# Shaping a nanobody against a Serratia GrlR family protein

A phenylalanine flanked by glycine-rich strand marks this site on the target, a GrlR family regulatory protein from Serratia. Every structure and binding outcome here comes from a model, not a measurement.

Target: MQNGLYAVVFSGVSDFGGGVVSVTDNSVNGGDAICFYQGRIEQSLGQMKLRLAVKKYNPNGATIFGNINEFTLDLTGDDKGNGNYEFKGAITGHPQAVIVINAKRVSHLI

Starting nanobody: QVQLVESGGGLVQAGGSLRLSCAASGLTLDLMVNGWFRQAPGKEREFVAAIMAFDLTAYADSVKGRFTISRDNSKNTQYLQMNSLKPEDTAVYYCAAMPFFRSSGRKDRDYWGQGTQVTVSS

Computed backbone of the complex, before any changes:
């Protein structure tokens, strides 16, 4: 995944949200008003894989999955070109808790 | 007072097109994640499309290539252009707006329209 700052929109079954992440040498770090995220992109058989740890830091907020405070996402990424990426997957161990993440590179890192 | 007002729903034949509008007052859509959900009778509400800053868009797989979300900031209005409509697109369509920064983080702080009926006949 190209190094940079990314705007992200994420959608579940009945909710959506937005956030910002940085990508540095396949290390992903970011957050939104409710949660922060950490993970690492790995290439496997020509496919991007991302295991993303998500932790709620805002005690007054809810995630797009409800009252869960901490979870891991297992995601498969697709390079859509022009700094656009799509990641699809679910909460680790919960294949029906699905999420789609669309990311757009909005700046380089400084 | 915040309001989201949908318009543009109705009855259309399969293969036809509709354009839904969602006009906002009391908030600025440009500063938010904007989107559309739909609910068919007896089914759960499902995600259709979203748009945010930098024209970042997202679509449900079932509507990709047929639906286009857009925003006109000068009119504080978001749009859903629906082409090549199918009977399975029949639903009540809800526009929604979520503040990018939410101090409480509650779902009840997201803003929703009243819904507009879209009916696609075969």
């Amino acid at each position: 995944m190209q190094n940079g700052l990314y705007a992200v929109v994420f959608s579940g079954v009945s909710d959506f949200g937005g956030g910002v992440v940085s990508v540095t040498d396949n290390s992903v770090n970011g957050g939104d008003a409710i949660c922060f995220y950490q993970g690492r992109i790995e290439q496997s058989l020509g496919q991007m894989k991302l295991r993303l740890a998500v932790k709620k830091y805002n005690p007054n907020g809810a995630t797009i999955f409800g009252n869960i405070n901490e979870f891991t996402l297992d995601l498969t990424g697709d390079d859509k070109g022009n700094g656009n990426y799509e990641f699809k997957g679910a909460i680790t161990g919960h294949p029906q808790a699905v999420i789609v993440i669309n990311a757009k590179r909005v700046s380089h890192l400084i | 007072q915040v309001q989201l007002v949908e318009s543009g729903g109705g009855l259309v034949q399969a293969g036809g097109s509709l354009r839904l509008s969602c006009a906002a007052s009391g908030l600025t859509l440009d500063l938010m994640v904007n989107g559309w959900f739909r609910q068919a009778p007896g089914k759960e509400r499902e995600f259709v499309a979203a748009i945010m800053a930098f024209d970042l868009t997202a679509y449900a797989d079932s509507v990709k290539g047929r639906f286009t979300i857009s925003r006109d900031n000068s009119k504080n209005t978001q749009y859903l252009q629906m082409n090549s409509l199918k009977p399975e697109d029949t639903a009540v369509y809800y526009c929604a707006a979520m503040p990018f920064f939410r101090s409480s983080g509650r779902k009840d702080r997201d803003y929703w329209g009243q819904g507009t009926q879209v009916t696609v006949s075969s």

Numbering is sequential along each chain, not by an antibody scheme. Residues belong to the binder unless marked as the target's. Each step is compared with the reference, the best design so far.

## Step 1

Is the predicted effect on affinity positive, negative or null with glycine in place of Ala53, glutamate in place of Phe54 and asparagine in place of Arg106? Phe54, in CDR2, rests against target Ala7 and Val106.

Result: Negative. Glu54 holds no steady contact, though Asp55 gains a salt bridge to target Lys104. Lost packing may contribute, but no swap is isolated.

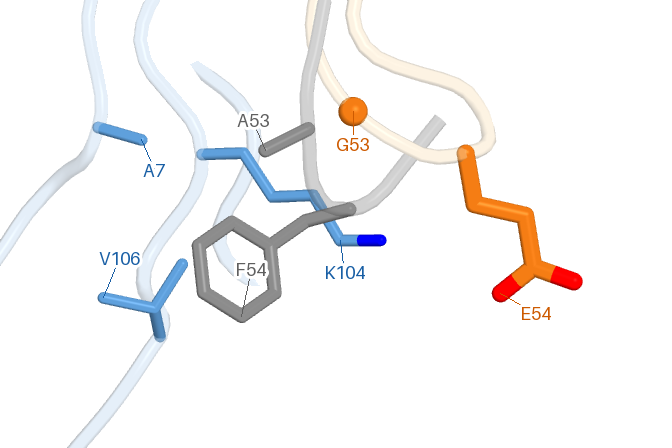
Glu54 and Gly53 near target Ala7, Lys104 and Val106, with old side chains gray, new ones orange and target residues blue. Each close-up shows one of several predicted models, with close polar atoms joined by dashes; a bond that most other predictions lack is treated as absent in the text.

## Step 2

Is the binder improved by tyrosine in place of Leu56, phenylalanine in place of Ala96, valine in place of Arg106 and serine in place of Lys107? Leu56 lies across target Ala7 to Val9, Asn102 and Lys104; Ala96 meets target Phe16.

Result: It appears not; predicted binding worsens sharply. No reliable pose emerges, and either new ring might crowd the interface.

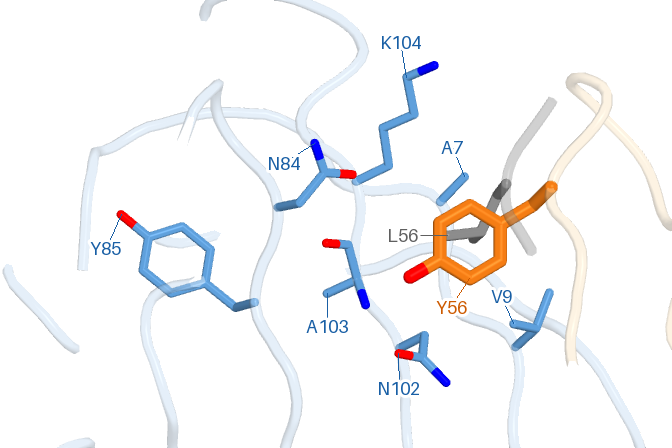
Tyr56 near target Ala7, Val9, Asn102 and Lys104.

## Step 3

Do phenylalanine in place of Ser103, leucine in place of Gly105, glutamate in place of Arg106 and tyrosine in place of Lys107 give a better, worse or equivalent binder? This CDR3 stretch only grazes target Asn60 and Gly61.

Result: A much worse binder, as modelled. Its placement is uncertain, and the sparse original contacts do not explain why.

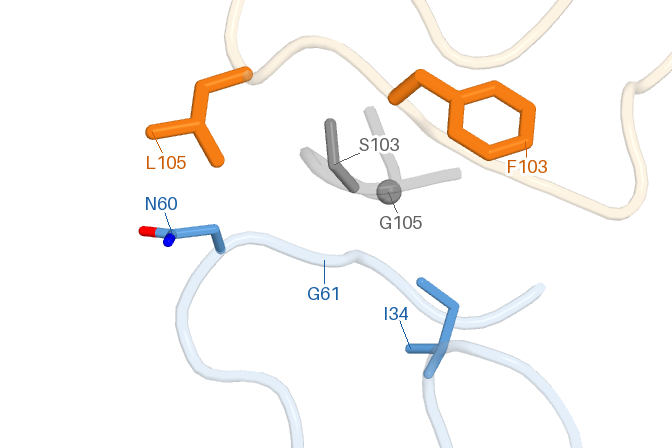
Phe103 and Leu105, overlaid on the earlier pose, near target Ile34, Asn60 and Gly61.

## Step 4

Does leucine in place of Ala50 reduce binding? This CDR2 alanine brushes target Val9 and Phe16.

Result: Yes, predicted binding falls steeply, with no dependable pose. The position probably lacks room for leucine's branched chain.

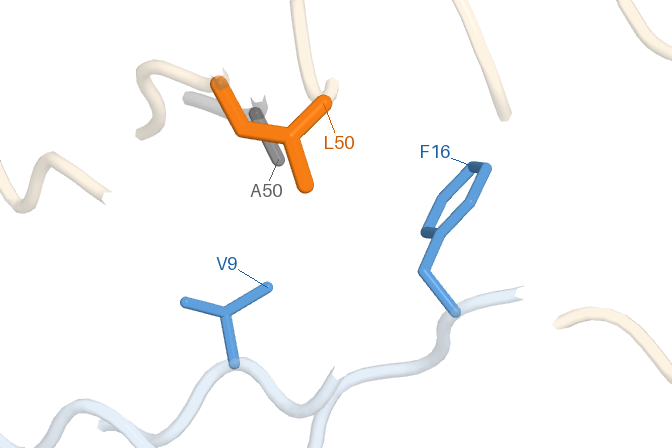
Leu50 beside target Val9 and Phe16.

## Step 5

What is the effect on affinity of aspartate in place of Asn34, methionine in place of Phe54, histidine in place of Phe101 and glutamate in place of Asp110? Apart from Phe54's packing, contacts are light; Asp110 sits near the like-charged target Asp15.

Result: Strongly negative, in the prediction. The model cannot settle on a pose, leaving the cause unresolved.

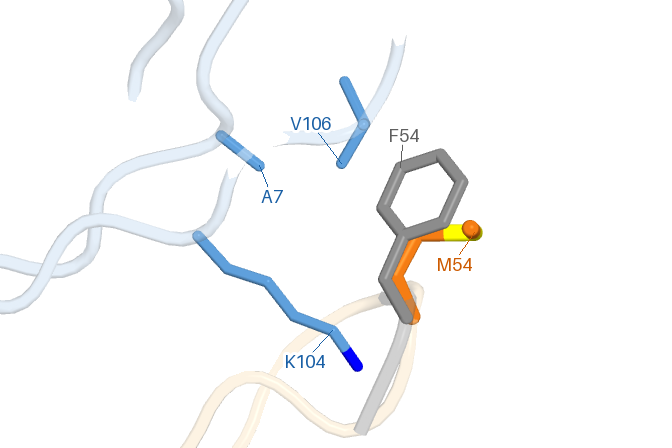
Met54 near target Ala7, Lys104 and Val106.

## Step 6

Is the binder improved by leucine in place of Val33? This CDR1 valine sits against target Phe16 and Gly17.

Result: It appears so; predicted binding improves. Leucine keeps both contacts and adds target Val9, so its longer reach likely covers more hydrophobic surface. This design becomes the reference.

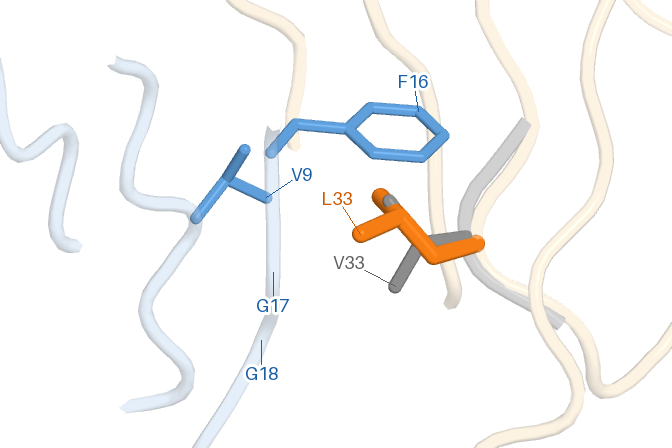
Leu33 among target Val9, Phe16 and Gly17.

## Step 7

Is the binder better, worse or equivalent with phenylalanine in place of Leu33, leucine in place of Phe54, glutamine in place of Met98 and arginine in place of Ser104? Leu33 and Met98 cover target Phe16 and Gly17; Ser104 shares a backbone hydrogen bond with target Gly61.

Result: Far worse, as computed. Phe33 trades target Val9 for Gly18, Gln98 loses target Gly17, and that hydrogen bond disappears. Any of these could contribute.

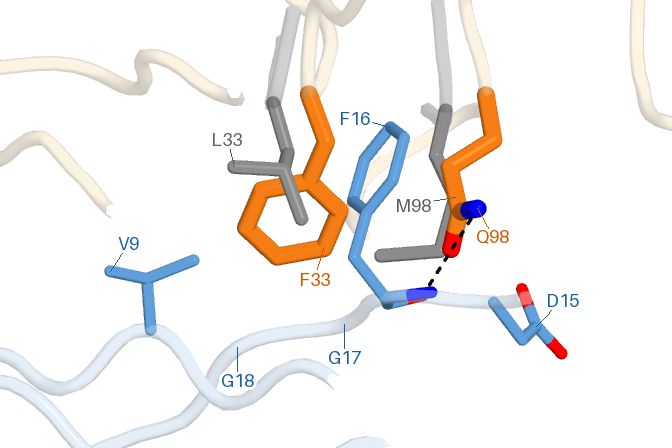
Phe33 and Gln98 near target Val9, Phe16, Gly17 and Gly18.

## Step 8

Is binding reduced by isoleucine in place of Ala58, glycine in place of Phe101, serine in place of Gly105 and glutamate in place of Asp108? Ala58, in CDR2, touches target Val9 and Asn102; the others contact little.

Result: No, predicted binding increases. The pose shifts, Ile58 adds target Phe10, Ser11 and Val100, and Thr57 gains a backbone hydrogen bond to target Asn102. Broader strand coverage plausibly helps, though the swaps come together. All four enter the reference.

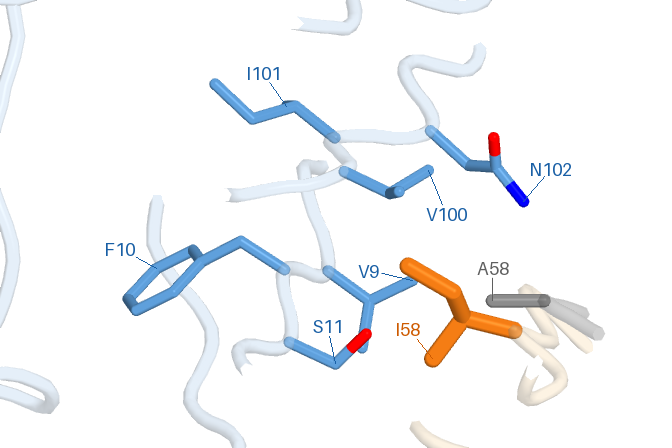
Ile58 against target Val9, Phe10, Ser11, Val100 and Asn102.

## Step 9

Is affinity raised, lowered or unchanged by tyrosine in place of Asn34, tyrosine in place of Phe54, alanine in place of Ile58 and threonine in place of Ser103? Ile58 spans two target strands, and Phe54 meets target Ala7 and Val106.

Result: Lowered, the model predicts. Ala58 retains only target Asn102, and Thr57's hydrogen bond goes. This fits a preference for more than a methyl group at 58, without proving it.

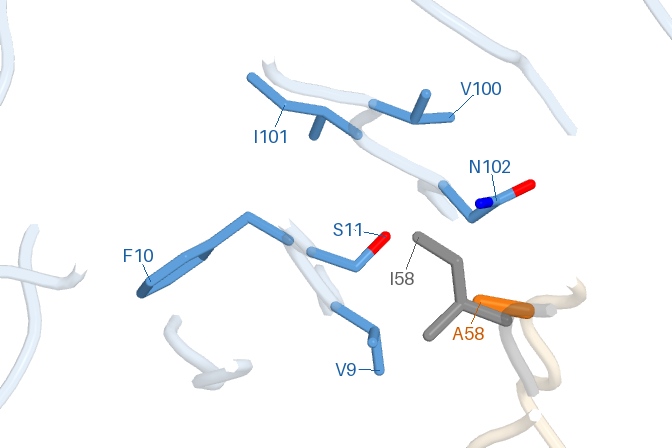
Ala58 facing target Val9, Val100 and Asn102.

## Step 10

Is the binder improved by tyrosine in place of Phe54, lysine in place of Ser103 and lysine in place of Arg106? Phe54 packs as before; Ser103 and Arg106 skim target Ala62 and Asp15, respectively.

Result: It appears not; predicted binding hardly changes. Tyr54 preserves the ring's contacts and neither lysine takes hold, which may explain the tie. The reference stays.

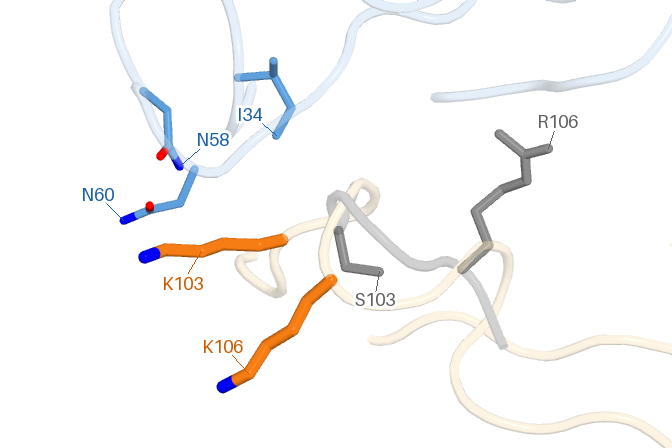
Lys103 and Lys106 near target Ile34, Asn58 and Asn60, with the old binder overlaid.

## Step 11

Does valine in place of Leu33 give a better, worse or equivalent binder? Leucine now contacts target Phe16 and Gly17.

Result: A worse binder, by prediction. Valine keeps only target Phe16, again suggesting that reach matters here.

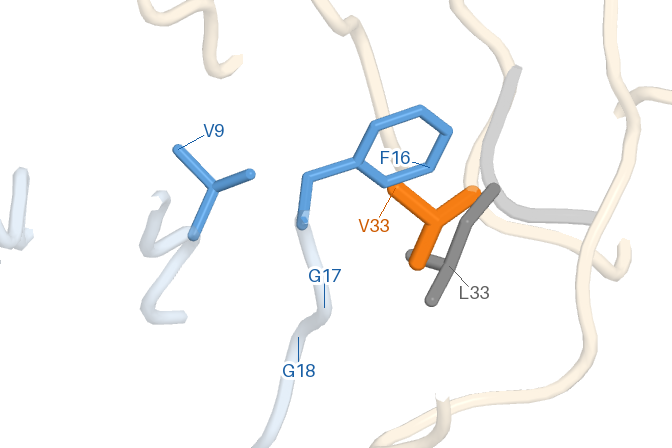
Val33 near target Val9, Phe16 and Gly17.

## Step 12

Is binding reduced by phenylalanine in place of Leu56, phenylalanine in place of Ser103, asparagine in place of Arg106 and lysine in place of Arg109? Only Leu56 is well seated, between target Val9 and Lys104.

Result: Yes, greatly, as modelled, and no credible pose remains. A rigid ring may fit poorly at 56, but it is not tested alone.

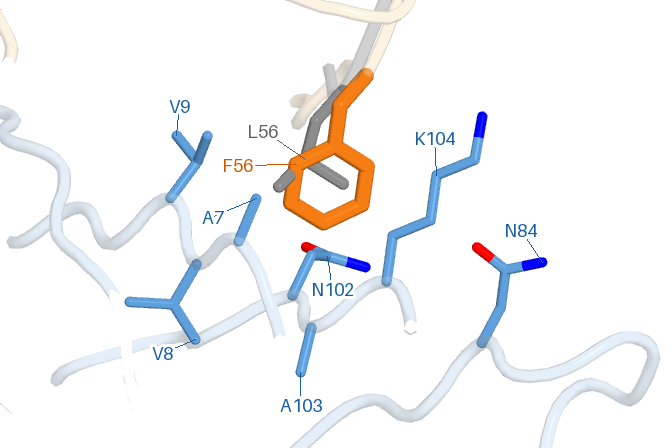
Phe56 near target Ala7, Val9, Asn102 and Lys104.

## Step 13

What is the effect on affinity of tyrosine in place of Arg102, glycine in place of Ser104 and leucine in place of Asp110? Arg102 leans on target Ile34; the other two CDR3 residues make little or no contact.

Result: Positive, in the prediction. Tyr102 covers target Ala33 and Ile34 and forms a backbone hydrogen bond with target Gly18, while Leu110 reaches target Phe16. These nonpolar patches probably suit the new side chains, and glycine may let the loop settle closer. All three join the reference.

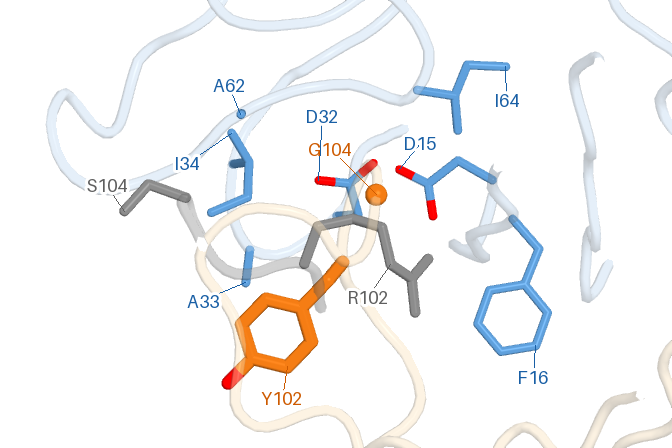
Tyr102 and Gly104 near target Phe16, Ala33, Ile34 and Ala62, with the old binder overlaid.

## Step 14

Is the binder improved by asparagine in place of Tyr102? Tyrosine engages target Gly18, Ala33 and Ile34.

Result: It appears not; predicted binding worsens. Asparagine merely grazes target Ile34 and loses the backbone bond, suggesting that the broad ring helps seat CDR3.

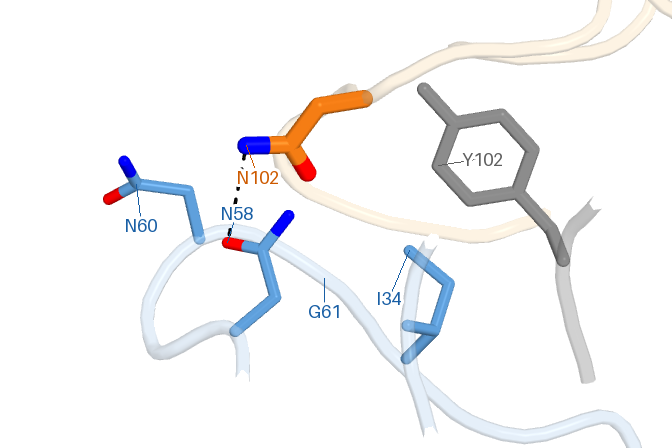
Asn102 near target Ile34, Asn58 and Asn60, with the old binder overlaid.

## Step 15

Is the binder better, worse or equivalent with tyrosine in place of Leu56, arginine in place of Ser103 and glycine in place of Lys107? Leu56 keeps its strand contacts, Ser103 now hydrogen-bonds to target Asp32 and Ile64, and Lys107 lies against target Gly61 and Ala62.

Result: Much worse, as computed. The pose moves, Tyr56 touches only target Val106, and Gly107 holds nothing. Arg103's salt bridge to target Asp15 apparently cannot offset the losses.

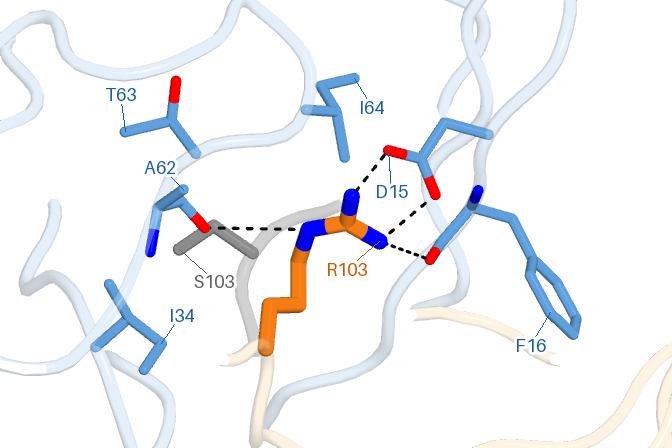
Arg103 near target Asp15, Ile34 and Ile64, with the old binder overlaid.

## Step 16

Is binding reduced by aspartate in place of Phe54, threonine in place of Ile58 and glutamate in place of Arg106? Phe54 and Ile58 pack against the target's strands, and Arg106 pairs with target Asp15.

Result: No, predicted binding roughly holds. Asp54 makes no steady contact, but Thr58 hydrogen-bonds to target Ser11 and Asn102, Glu106 to target Ala62's backbone, and Asp55 pairs with target Lys104. These polar contacts may compensate. The reference stays.

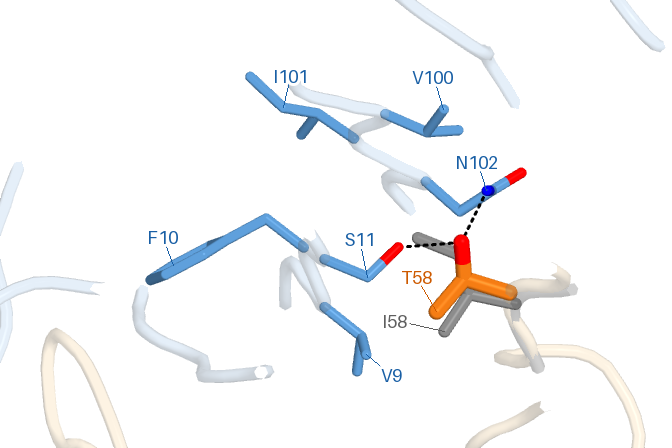
Thr58 beside target Val9, Ser11 and Asn102.

## Step 17

Is affinity raised, lowered or unchanged by isoleucine in place of Asn34, leucine in place of Phe54, arginine in place of Thr57 and leucine in place of Tyr102? Asn34 brushes target Phe16, Phe54 meets target Ala7, Thr57's backbone bonds to target Asn102, and Tyr102 covers target Ile34.

Result: Sharply lowered, the model predicts. Arg57 keeps the backbone bond, but Leu54 loses target Ala7 and Leu102 disengages. Losing tyrosine likely contributes, as in step 14.

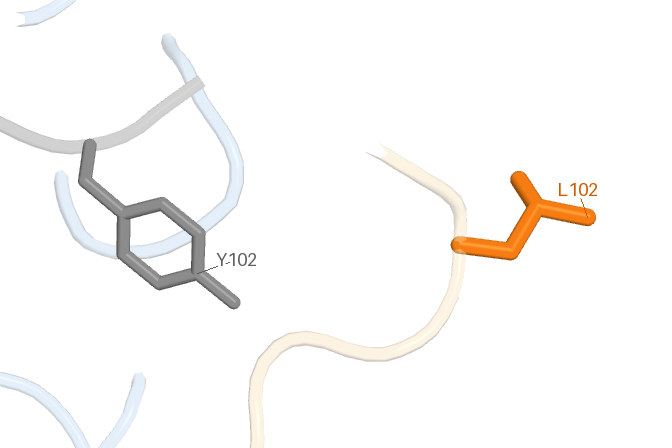
Leu102, with the old binder overlaid and no target residue close enough to draw.

## What does this target want?

The best design comes from step 13, with a confidently modelled interface and far better predicted binding than the start.

Final nanobody: QVQLVESGGGLVQAGGSLRLSCAASGLTLDLMLNGWFRQAPGKEREFVAAIMAFDLTIYADSVKGRFTISRDNSKNTQYLQMNSLKPEDTAVYYCAAMPFGYSGSRKERLYWGQGTQVTVSS

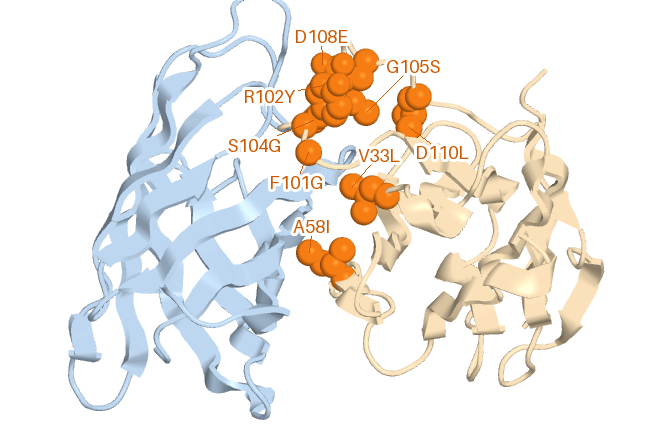
The final complex, target pale blue and binder pale orange, with side chains changed from the start as orange spheres.

The predictions favor a hydrophobic collar around target Phe16, formed by Leu33, Phe37, Phe47, Met98 and Leu110, with a small alanine at 50. Along the strands bearing target Val9 and Asn102, they favor Leu56 and a branched residue at 58, either isoleucine or, in one combination, threonine. Position 54 is more negotiable.

In CDR3, they favor tyrosine at 102 against target Ala33 and Ile34. The best design also has glycines at 101 and 104, with Ser103 bonding to target Asp32 and Ser105 and Arg106 to target Asp15. Framework Asp61 and Lys64 pair with target Lys88 and Glu86, though neither is varied.

The clearest swaps to avoid are leucine at 50, valine at 33 and asparagine at 102. Aromatic rings at 56 are also suspect: every design carrying one is predicted to bind far worse, though always alongside other swaps.